# Nanobody mutations against a bacterial Fic family protein

Our target was a bacterial Fic family protein: MNDQPWSHLITLNSVVDMHRESIARFGGDPFPEPVPGCVESSLGAAWNAELYAAKPGSVPGLCFAGCLLFYLIRNHCFVDGNKRAAWAASMEVLRTLGLTVHASDHEAEEFCLDVITGRASVHTGIDVCLWLAPRLLGLPDRR

We started from this nanobody, numbered sequentially along its chain: DVQLVESGGGLVQPGGSLRLSCAASESISRFLTMAWYRQGPGEQRELVAVIVGESYTLYADSVKGRFTISRDNAKNMVYLLMSNLRPEDTAVYYCNRSPDAPWGQGTQVTVSS

Predicted structure:
């Protein structure tokens, strides 16, 4: 039972499952298990950022999506596949909000590397939100 | 393709205000995001402000509290209200729907005494 304030967007188990699926599809070391409490802390920190950024008329959860990507990468919760898990988790939050990101796989990979290194002025979760926002598209169709 | 025409730039003293306008050739209501960018002398183009939907706005730290982005879908217009302008705000300003879309000519803003 996931009774956290962000549970309507994403859950701890969903993040762990996305990581496992990513390793299965694209390779990497699934062991050892994620650092205990790391994913939970990343979710909580991203939600706190959402709460401080929220204002009337905003798109609830958009700041959360960007900050979640940032914290999952920077906190290094998994031995391997942190970028892929963070990207997948952020995209799932956005998809639940009815949004997608217009970026190629190459652009997404380069951006996640910038988050790791702090290059291109990506120093905070808000910087991730600034990168995502102009690339957002509404979900025009379902497959 | 949507053509974008920026206007409203000019020469202004530090502390002054300007309102930039972006006129689109087609309906902008179908674009979830609209944004303003700027490129200073010898600098890379940087995001200044973005509006998502009708009212969700994000700003670069350098302009937060001084600039306001808005959109008027009925008039196919995007605006950037700039206040308390500083010399470092001197740049060509561009609007766009995404960083991958074609760019307009921009509008020059010069802040000097």
């Amino acid at each position: 039972m996931n009774d956290q304030p962000w549970s309507h967007l994403i859950t701890l188990n969903s993040v762990v499952d996305m990581h496992r699926e990513s390793i299965a599809r694209f390779g990497g070391d699934p062991f050892p298990e994620p650092v205990p409490g790391c994913v939970e802390s990343s979710l909580g920190a991203a939600w706190n950022a959402e709460l401080y950024a929220a204002k009337p008329g905003s798109v609830p959860g958009l700041c959360f999506a960007g900050c979640l990507l940032f914290y999952l990468i920077r906190n290094h919760c998994f031995v391997d596949g942190n970028k892929r898990a963070a990207w997948a988790a952020s995209m799932e939050v956005l998809r639940t909000l009815g949004l997608t990101v217009h970026a190629s796989d190459h652009e997404a990979e380069e951006f996640c590397l910038d988050v790791i290194t702090g290059r291109a002025s990506v120093h905070t979760g808000i910087d991730v939100c600034l990168w995502l926002a102009p690339r957002l598209l509404g979900l025009p169709d379902r497959r | 393709d949507v053509q974008l025409v920026e206007s409203g730039g000019g020469l202004v003293q530090p502390g002054g205000s300007l309102r930039l306008s972006c006129a689109a050739s087609e309906s902008i209501s179908r674009f979830l995001t609209m944004a303003w960018y700027r490129q200073g002398p010898g600098e890379q183009r940087e995001l200044v402000a973005v509006i998502v939907g009708e009212s969700y706005t994000l700003y670069a730290d350098s302009v937060k509290g001084r600039f306001t982005i808005s959109r008027d879908n009925a008039k196919n217009m995007v605006y950037l209200l700039m206040s308390n302008l500083r010399p470092e705000d001197t740049a060509v300003y561009y609007c766009n729907r995404s960083p991958d879309a074609p760019w307009g000519q921009g509008t020059q803003v010069t802040v000097s005494s």

Every structure and every effect on binding here was a prediction model's presumably sensible guess, and none was measured.

## 1. V52W and S55I

We began in the nanobody's CDR2, with V52W and S55I. Val52 lightly brushed the target's Val59, Leu62, Ala133 and Leu136, while Ser55 hydrogen-bonded to the backbone of target Gly57.

The mutant scored far below the starting design, which remained the current lead. No reliable binding pose emerged. Tryptophan may have been too bulky, and isoleucine could not supply that hydrogen bond, but the two effects were inseparable.

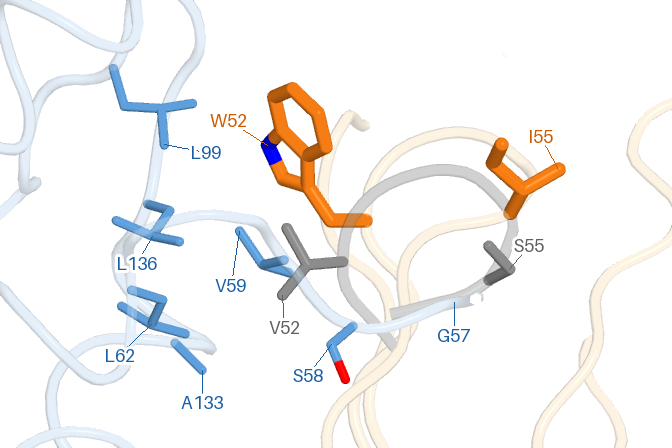
V52W and S55I near target Gly57, Val59, Leu62 and Ala133, with old side chains gray, new ones orange and target residues blue. Here and below, any dashes link polar atoms that lie close in one sampled model; the description keeps to bonds found in a majority of the models.

## 2. S55H and P99E

Next, S55H replaced the same hydrogen-bonding serine, and P99E replaced a CDR3 proline that rested against the target's Pro134 and Arg135.

This was a much poorer predicted binder, with no trustworthy placement, and was dropped. Glutamate near an arginine might have looked attractive, but losing the proline's rigid, nonpolar ring could have cost more. The histidine was equally suspect.

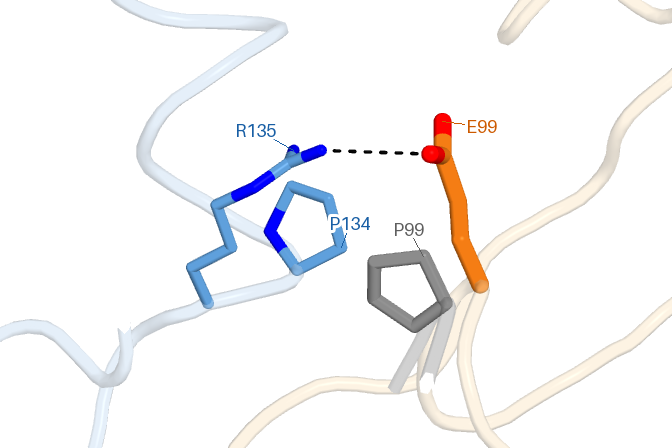
P99E beside the target's Pro134 and Arg135.

## 3. Y56L and P99A

Y56L changed a CDR2 tyrosine lying against target Ser58, Val59 and Leu62. With it came P99A, at the proline touching target Pro134 and Arg135.

The pair fell far below the current lead, and its position on the target was uncertain. Branched leucine may have fitted badly, or alanine may have loosened CDR3.

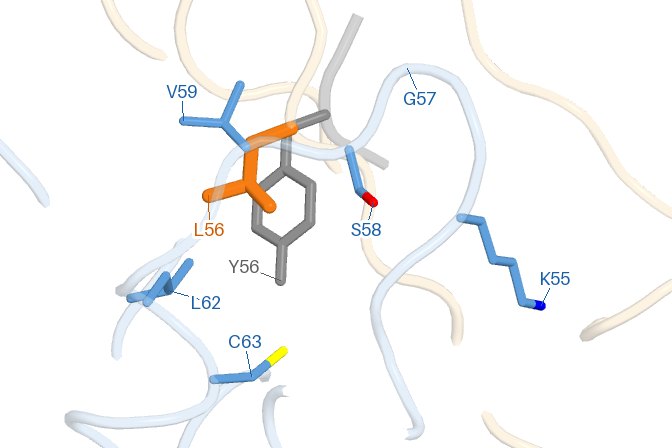
Y56L among target Gly57, Ser58, Val59 and Leu62.

## 4. V50I and Y56F

V50I added a carbon to the CDR2 valine that met target Ala133 and Pro134. Y56F took the hydroxyl off the tyrosine beside target Ser58, Val59 and Leu62.

Small as these mutations were, they made a far poorer predicted binder without a dependable pose. Perhaps position 50 had no spare room, or the hydroxyl mattered in a way the contacts did not reveal.

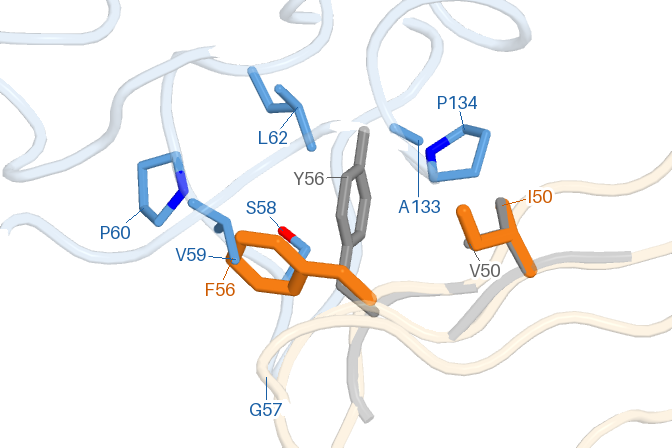
Y56F and V50I, laid onto the earlier design's pose, near target Ser58, Val59, Leu62, Ala133 and Pro134.

## 5. R97Y

R97Y put a neutral aromatic ring in place of a CDR3 arginine that only grazed the target's Pro134.

It scored above the starting design and became the current lead. Tyr97 itself still only grazed that proline. The gains appeared elsewhere: the nanobody's Thr33 now contacted target Ala133 and hydrogen-bonded to its backbone, and the nanobody's Val50 reached target Leu130. The tyrosine therefore seemed to act indirectly, perhaps by settling the surrounding binding surface.

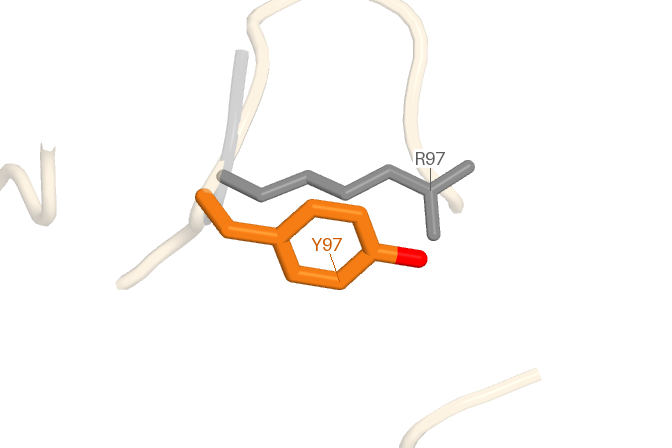
R97Y, with no target residue close enough to be drawn.

## 6. L58G and Y59N

In CDR2, L58G removed a side chain seated on Cys129 and Leu130 of a target helix. Y59N changed its neighbour, which just skimmed target Leu130.

The result ranked far below the current lead and gave no convincing complex. My guess was that glycine left a hydrophobic patch uncovered and made the backbone more flexible, though the asparagine could have contributed.

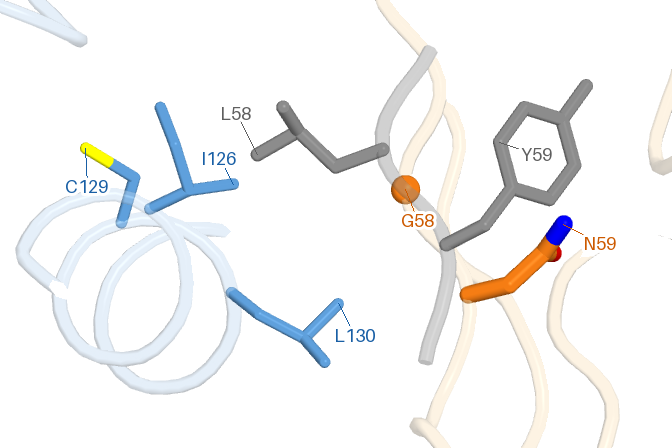
L58G and Y59N facing target Ile126, Cys129 and Leu130.

## 7. L32V and T33S

L32V and T33S each trimmed a carbon from CDR1. In the current lead, Leu32 leaned on target Leu136, while Thr33 touched target Ala133 and Pro134 and hydrogen-bonded to the Ala133 backbone.

Here we had a better predicted binder, and both mutations were carried forward with R97Y. Val32 contacted Leu99, Leu136 and Leu137 in the target's strands. Ser33 kept the hydrogen bond but gave up the packing, and the nanobody's Val50 lost its contact with target Leu130. Compact valine may have nestled better among the leucines, although neither mutation was tested alone.

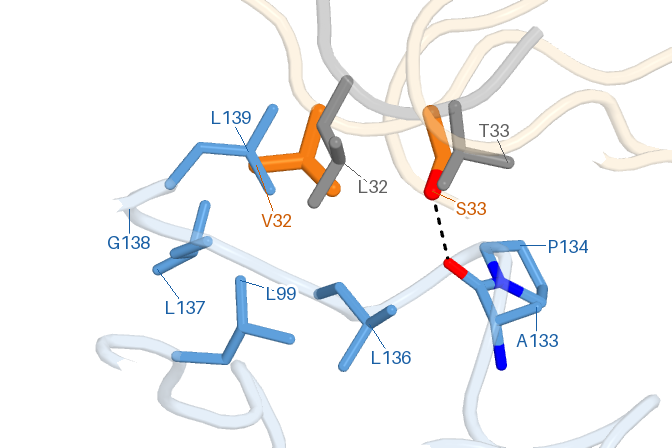
L32V and T33S beside target Leu99, Ala133, Pro134, Leu136 and Leu137.

## 8. V52A

V52A shortened a CDR2 valine that by now sat snugly against the target's Val59, Leu62, Ala133 and Leu136.

That single mutation scored far below the current lead. Ala52 made only glancing contact with target Gly57, Val59 and Leu62. It was probably too small to fill this hydrophobic hollow, and valine stayed.

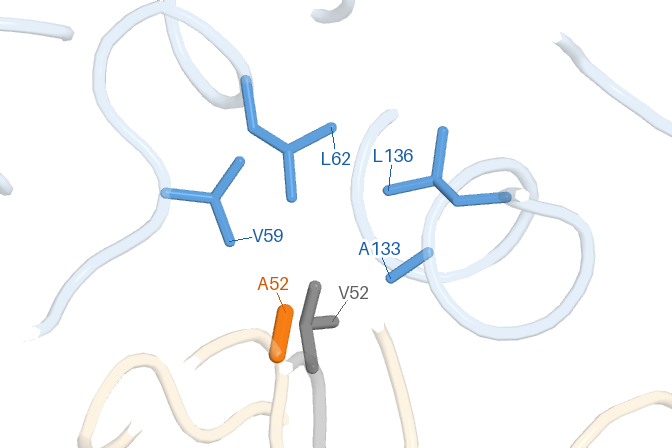
V52A surrounded by target Val59, Leu62, Ala133 and Leu136.

## 9. G53M and Y56M

G53M and Y56M brought two methionines into CDR2. Gly53 had no consistent contact with the target, whereas Tyr56 lay against target Ser58, Val59 and Leu62.

The mutant scored above the current lead and replaced it, so both methionines were kept. Met53 reached target Val59 and Leu99. Met56 retained the tyrosine's partners and added a hydrogen bond between its own backbone and that of target Gly57. Flexible, nonpolar side chains plausibly covered more hydrophobic surface while letting the backbones approach, but I could not divide the credit.

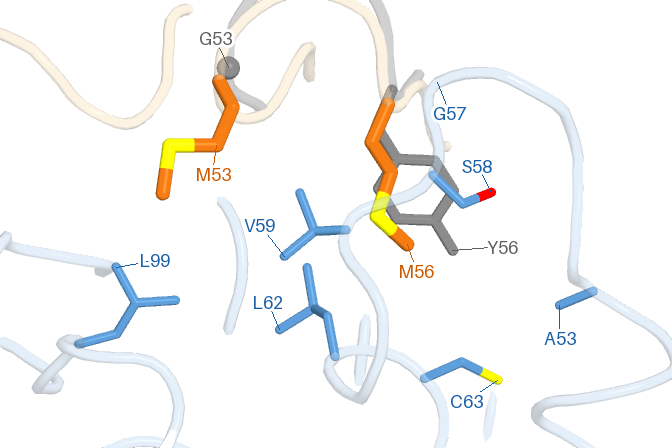
Y56M and G53M near target Gly57, Ser58, Val59, Leu62 and Leu99.

## 10. S33Y and D100G

S33Y replaced the serine bonded to the backbone of target Ala133. D100G removed a CDR3 aspartate that touched and hydrogen-bonded to target His102, but also sat near the like charge of target Glu107.

Predicted binding was far poorer, no credible pose remained, and neither mutation was kept. Any relief of charge repulsion was apparently outweighed, perhaps by crowding from the tyrosine or by loss of the histidine contact.

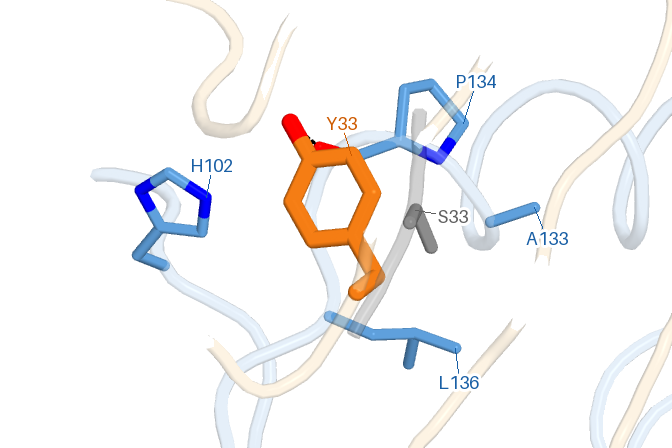
S33Y with target His102, Ala133, Pro134 and Leu136.

## 11. M56W and Y59W

M56W and Y59W placed two tryptophans in CDR2. Met56 had its backbone bond to target Gly57 and contacts with target Ser58, Val59 and Leu62; Tyr59 scarcely reached target Leu130.

This mutant came in below the current lead. Trp56 kept the packing partners but lost the backbone bond, and Trp59 gained no real contact. The large ring at 56 may have held the backbones apart, though the other tryptophan could also have carried a cost.

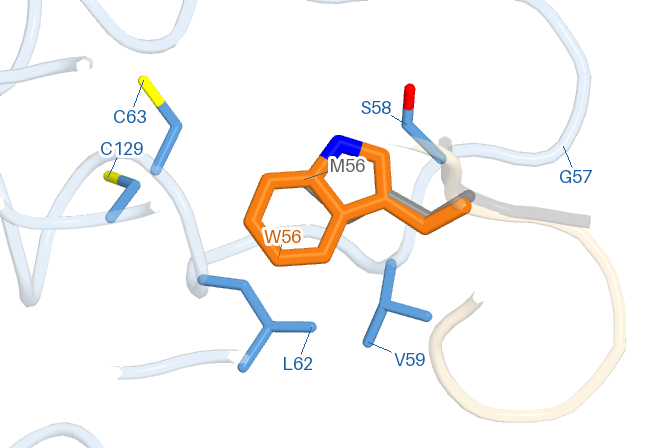
M56W against target Gly57, Ser58, Val59 and Leu62.

## 12. S55N and D100S

S55N changed the serine bonded to target Gly57, and D100S changed the aspartate that engaged target His102 near Glu107.

The mutant scored about level with the current lead and was not adopted. Asn55 rested on target Gly57 without the hydrogen bond, and Ser100 only brushed target His102. Neither lost bond seemed essential, although removing the repulsion from Glu107 might have offset a loss.

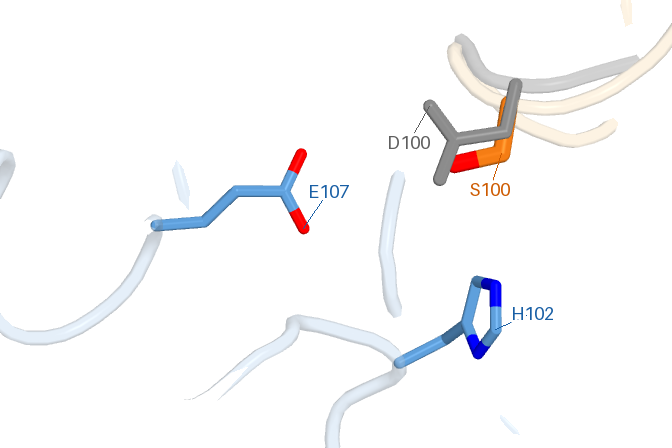
D100S near the target's His102 and Glu107.

## 13. S33Y

S33Y then appeared by itself, again replacing the CDR1 serine that hydrogen-bonded to the backbone of target Ala133.

It was a far poorer predicted binder and could not be placed reliably. So the tyrosine alone was enough to account for mutant 10, leaving the effect of D100G unknown. Serine and threonine had both fitted here, which suggested room for only a small side chain against the target's backbone.

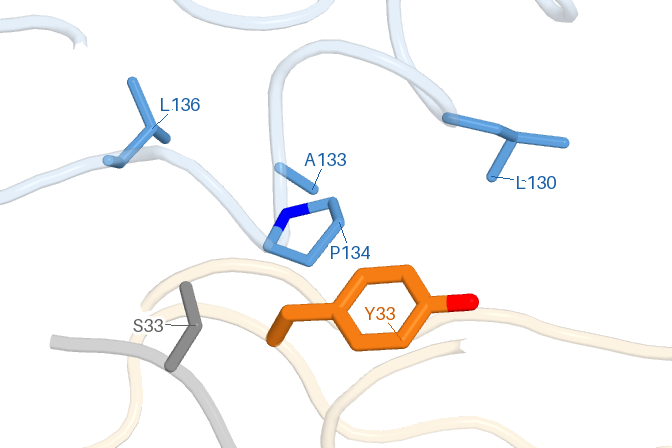
S33Y beside target Leu130, Ala133, Pro134 and Leu136.

## 14. V52I and S55T

V52I and S55T each added a carbon in CDR2. At this stage Val52 contacted target Val59 and Leu62, and Ser55 still bonded to target Gly57.

The prediction was essentially unchanged, and the current lead stood. Ile52 met target Leu62 and Ala133, while Thr55 preserved the hydrogen bond and also pressed against target Gly57. Both mutations conserved the original chemistry, which probably explained the tolerance.

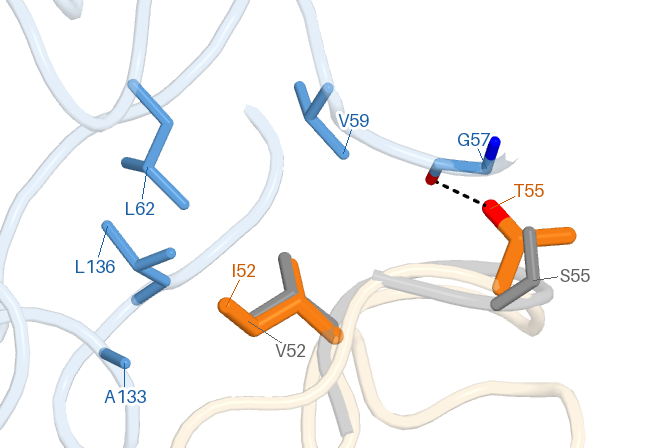
V52I and S55T near target Gly57, Val59, Leu62 and Ala133.

## 15. V50A and Y59W

V50A shrank the valine on target Ala133 and Pro134, and Y59W enlarged the tyrosine at the edge of target Leu130.

Together they gave a poorer predicted binder than the current lead. Ala50 hardly reached target Leu130 and Ala133, and Trp59 remained peripheral. Lost packing at position 50 was a likely cause, but Y59W had now appeared in two poorer mutants and could not be cleared.

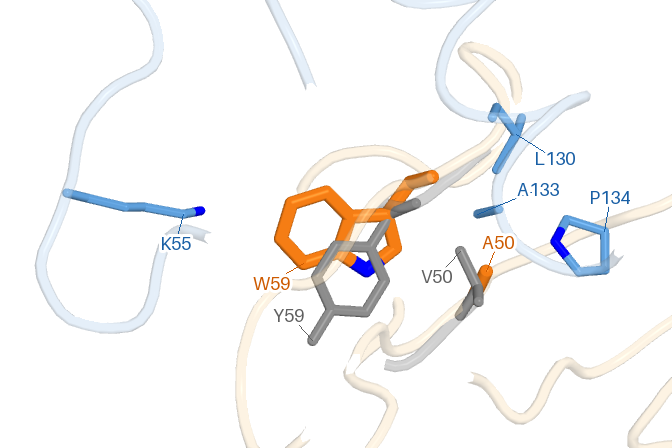
V50A and Y59W with target Leu130, Ala133 and Pro134.

## What the predictions favored

The best design was mutant 9, carrying L32V, T33S, G53M, Y56M and R97Y. It scored far above the start, and its interface was predicted with confidence.

Its sequence was: DVQLVESGGGLVQPGGSLRLSCAASESISRFVSMAWYRQGPGEQRELVAVIVMESMTLYADSVKGRFTISRDNAKNMVYLLMSNLRPEDTAVYYCNYSPDAPWGQGTQVTVSS

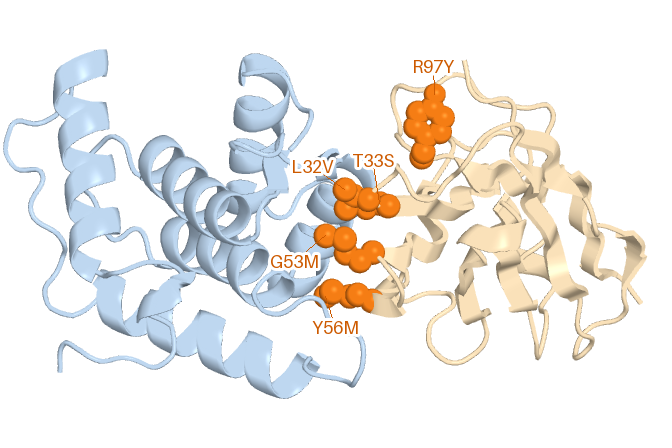
The whole final complex, with the target pale blue, the nanobody pale orange and side chains that differ from the start as orange spheres.

So what did this target want? The predictions favored closely fitted hydrophobic side chains. The nanobody's Leu47, Val50, Leu58 and Pro99 covered the target's helical surface from Cys129 to Arg135, and its Val32 met the target's strand leucines. Nanobody position 52 suited valine or isoleucine, and methionines at 53 and 56, tested together, suited the area around target Val59. Tyrosine at 97 was preferred to arginine, apparently for indirect reasons.

The favored polar contacts ran to the target's backbone, from a small hydroxyl side chain at nanobody position 33 to target Ala133, and from the backbone at 56 to target Gly57. Positions 55 and 100 tolerated other small polar residues.

The clearest things to avoid, by these predictions, were a bulky ring at 33 and an undersized side chain at 52. Paired mutations also cast doubt on resizing the nanobody's Val50, stripping Leu58, replacing Pro99, and putting tryptophan at 52, 56 or 59.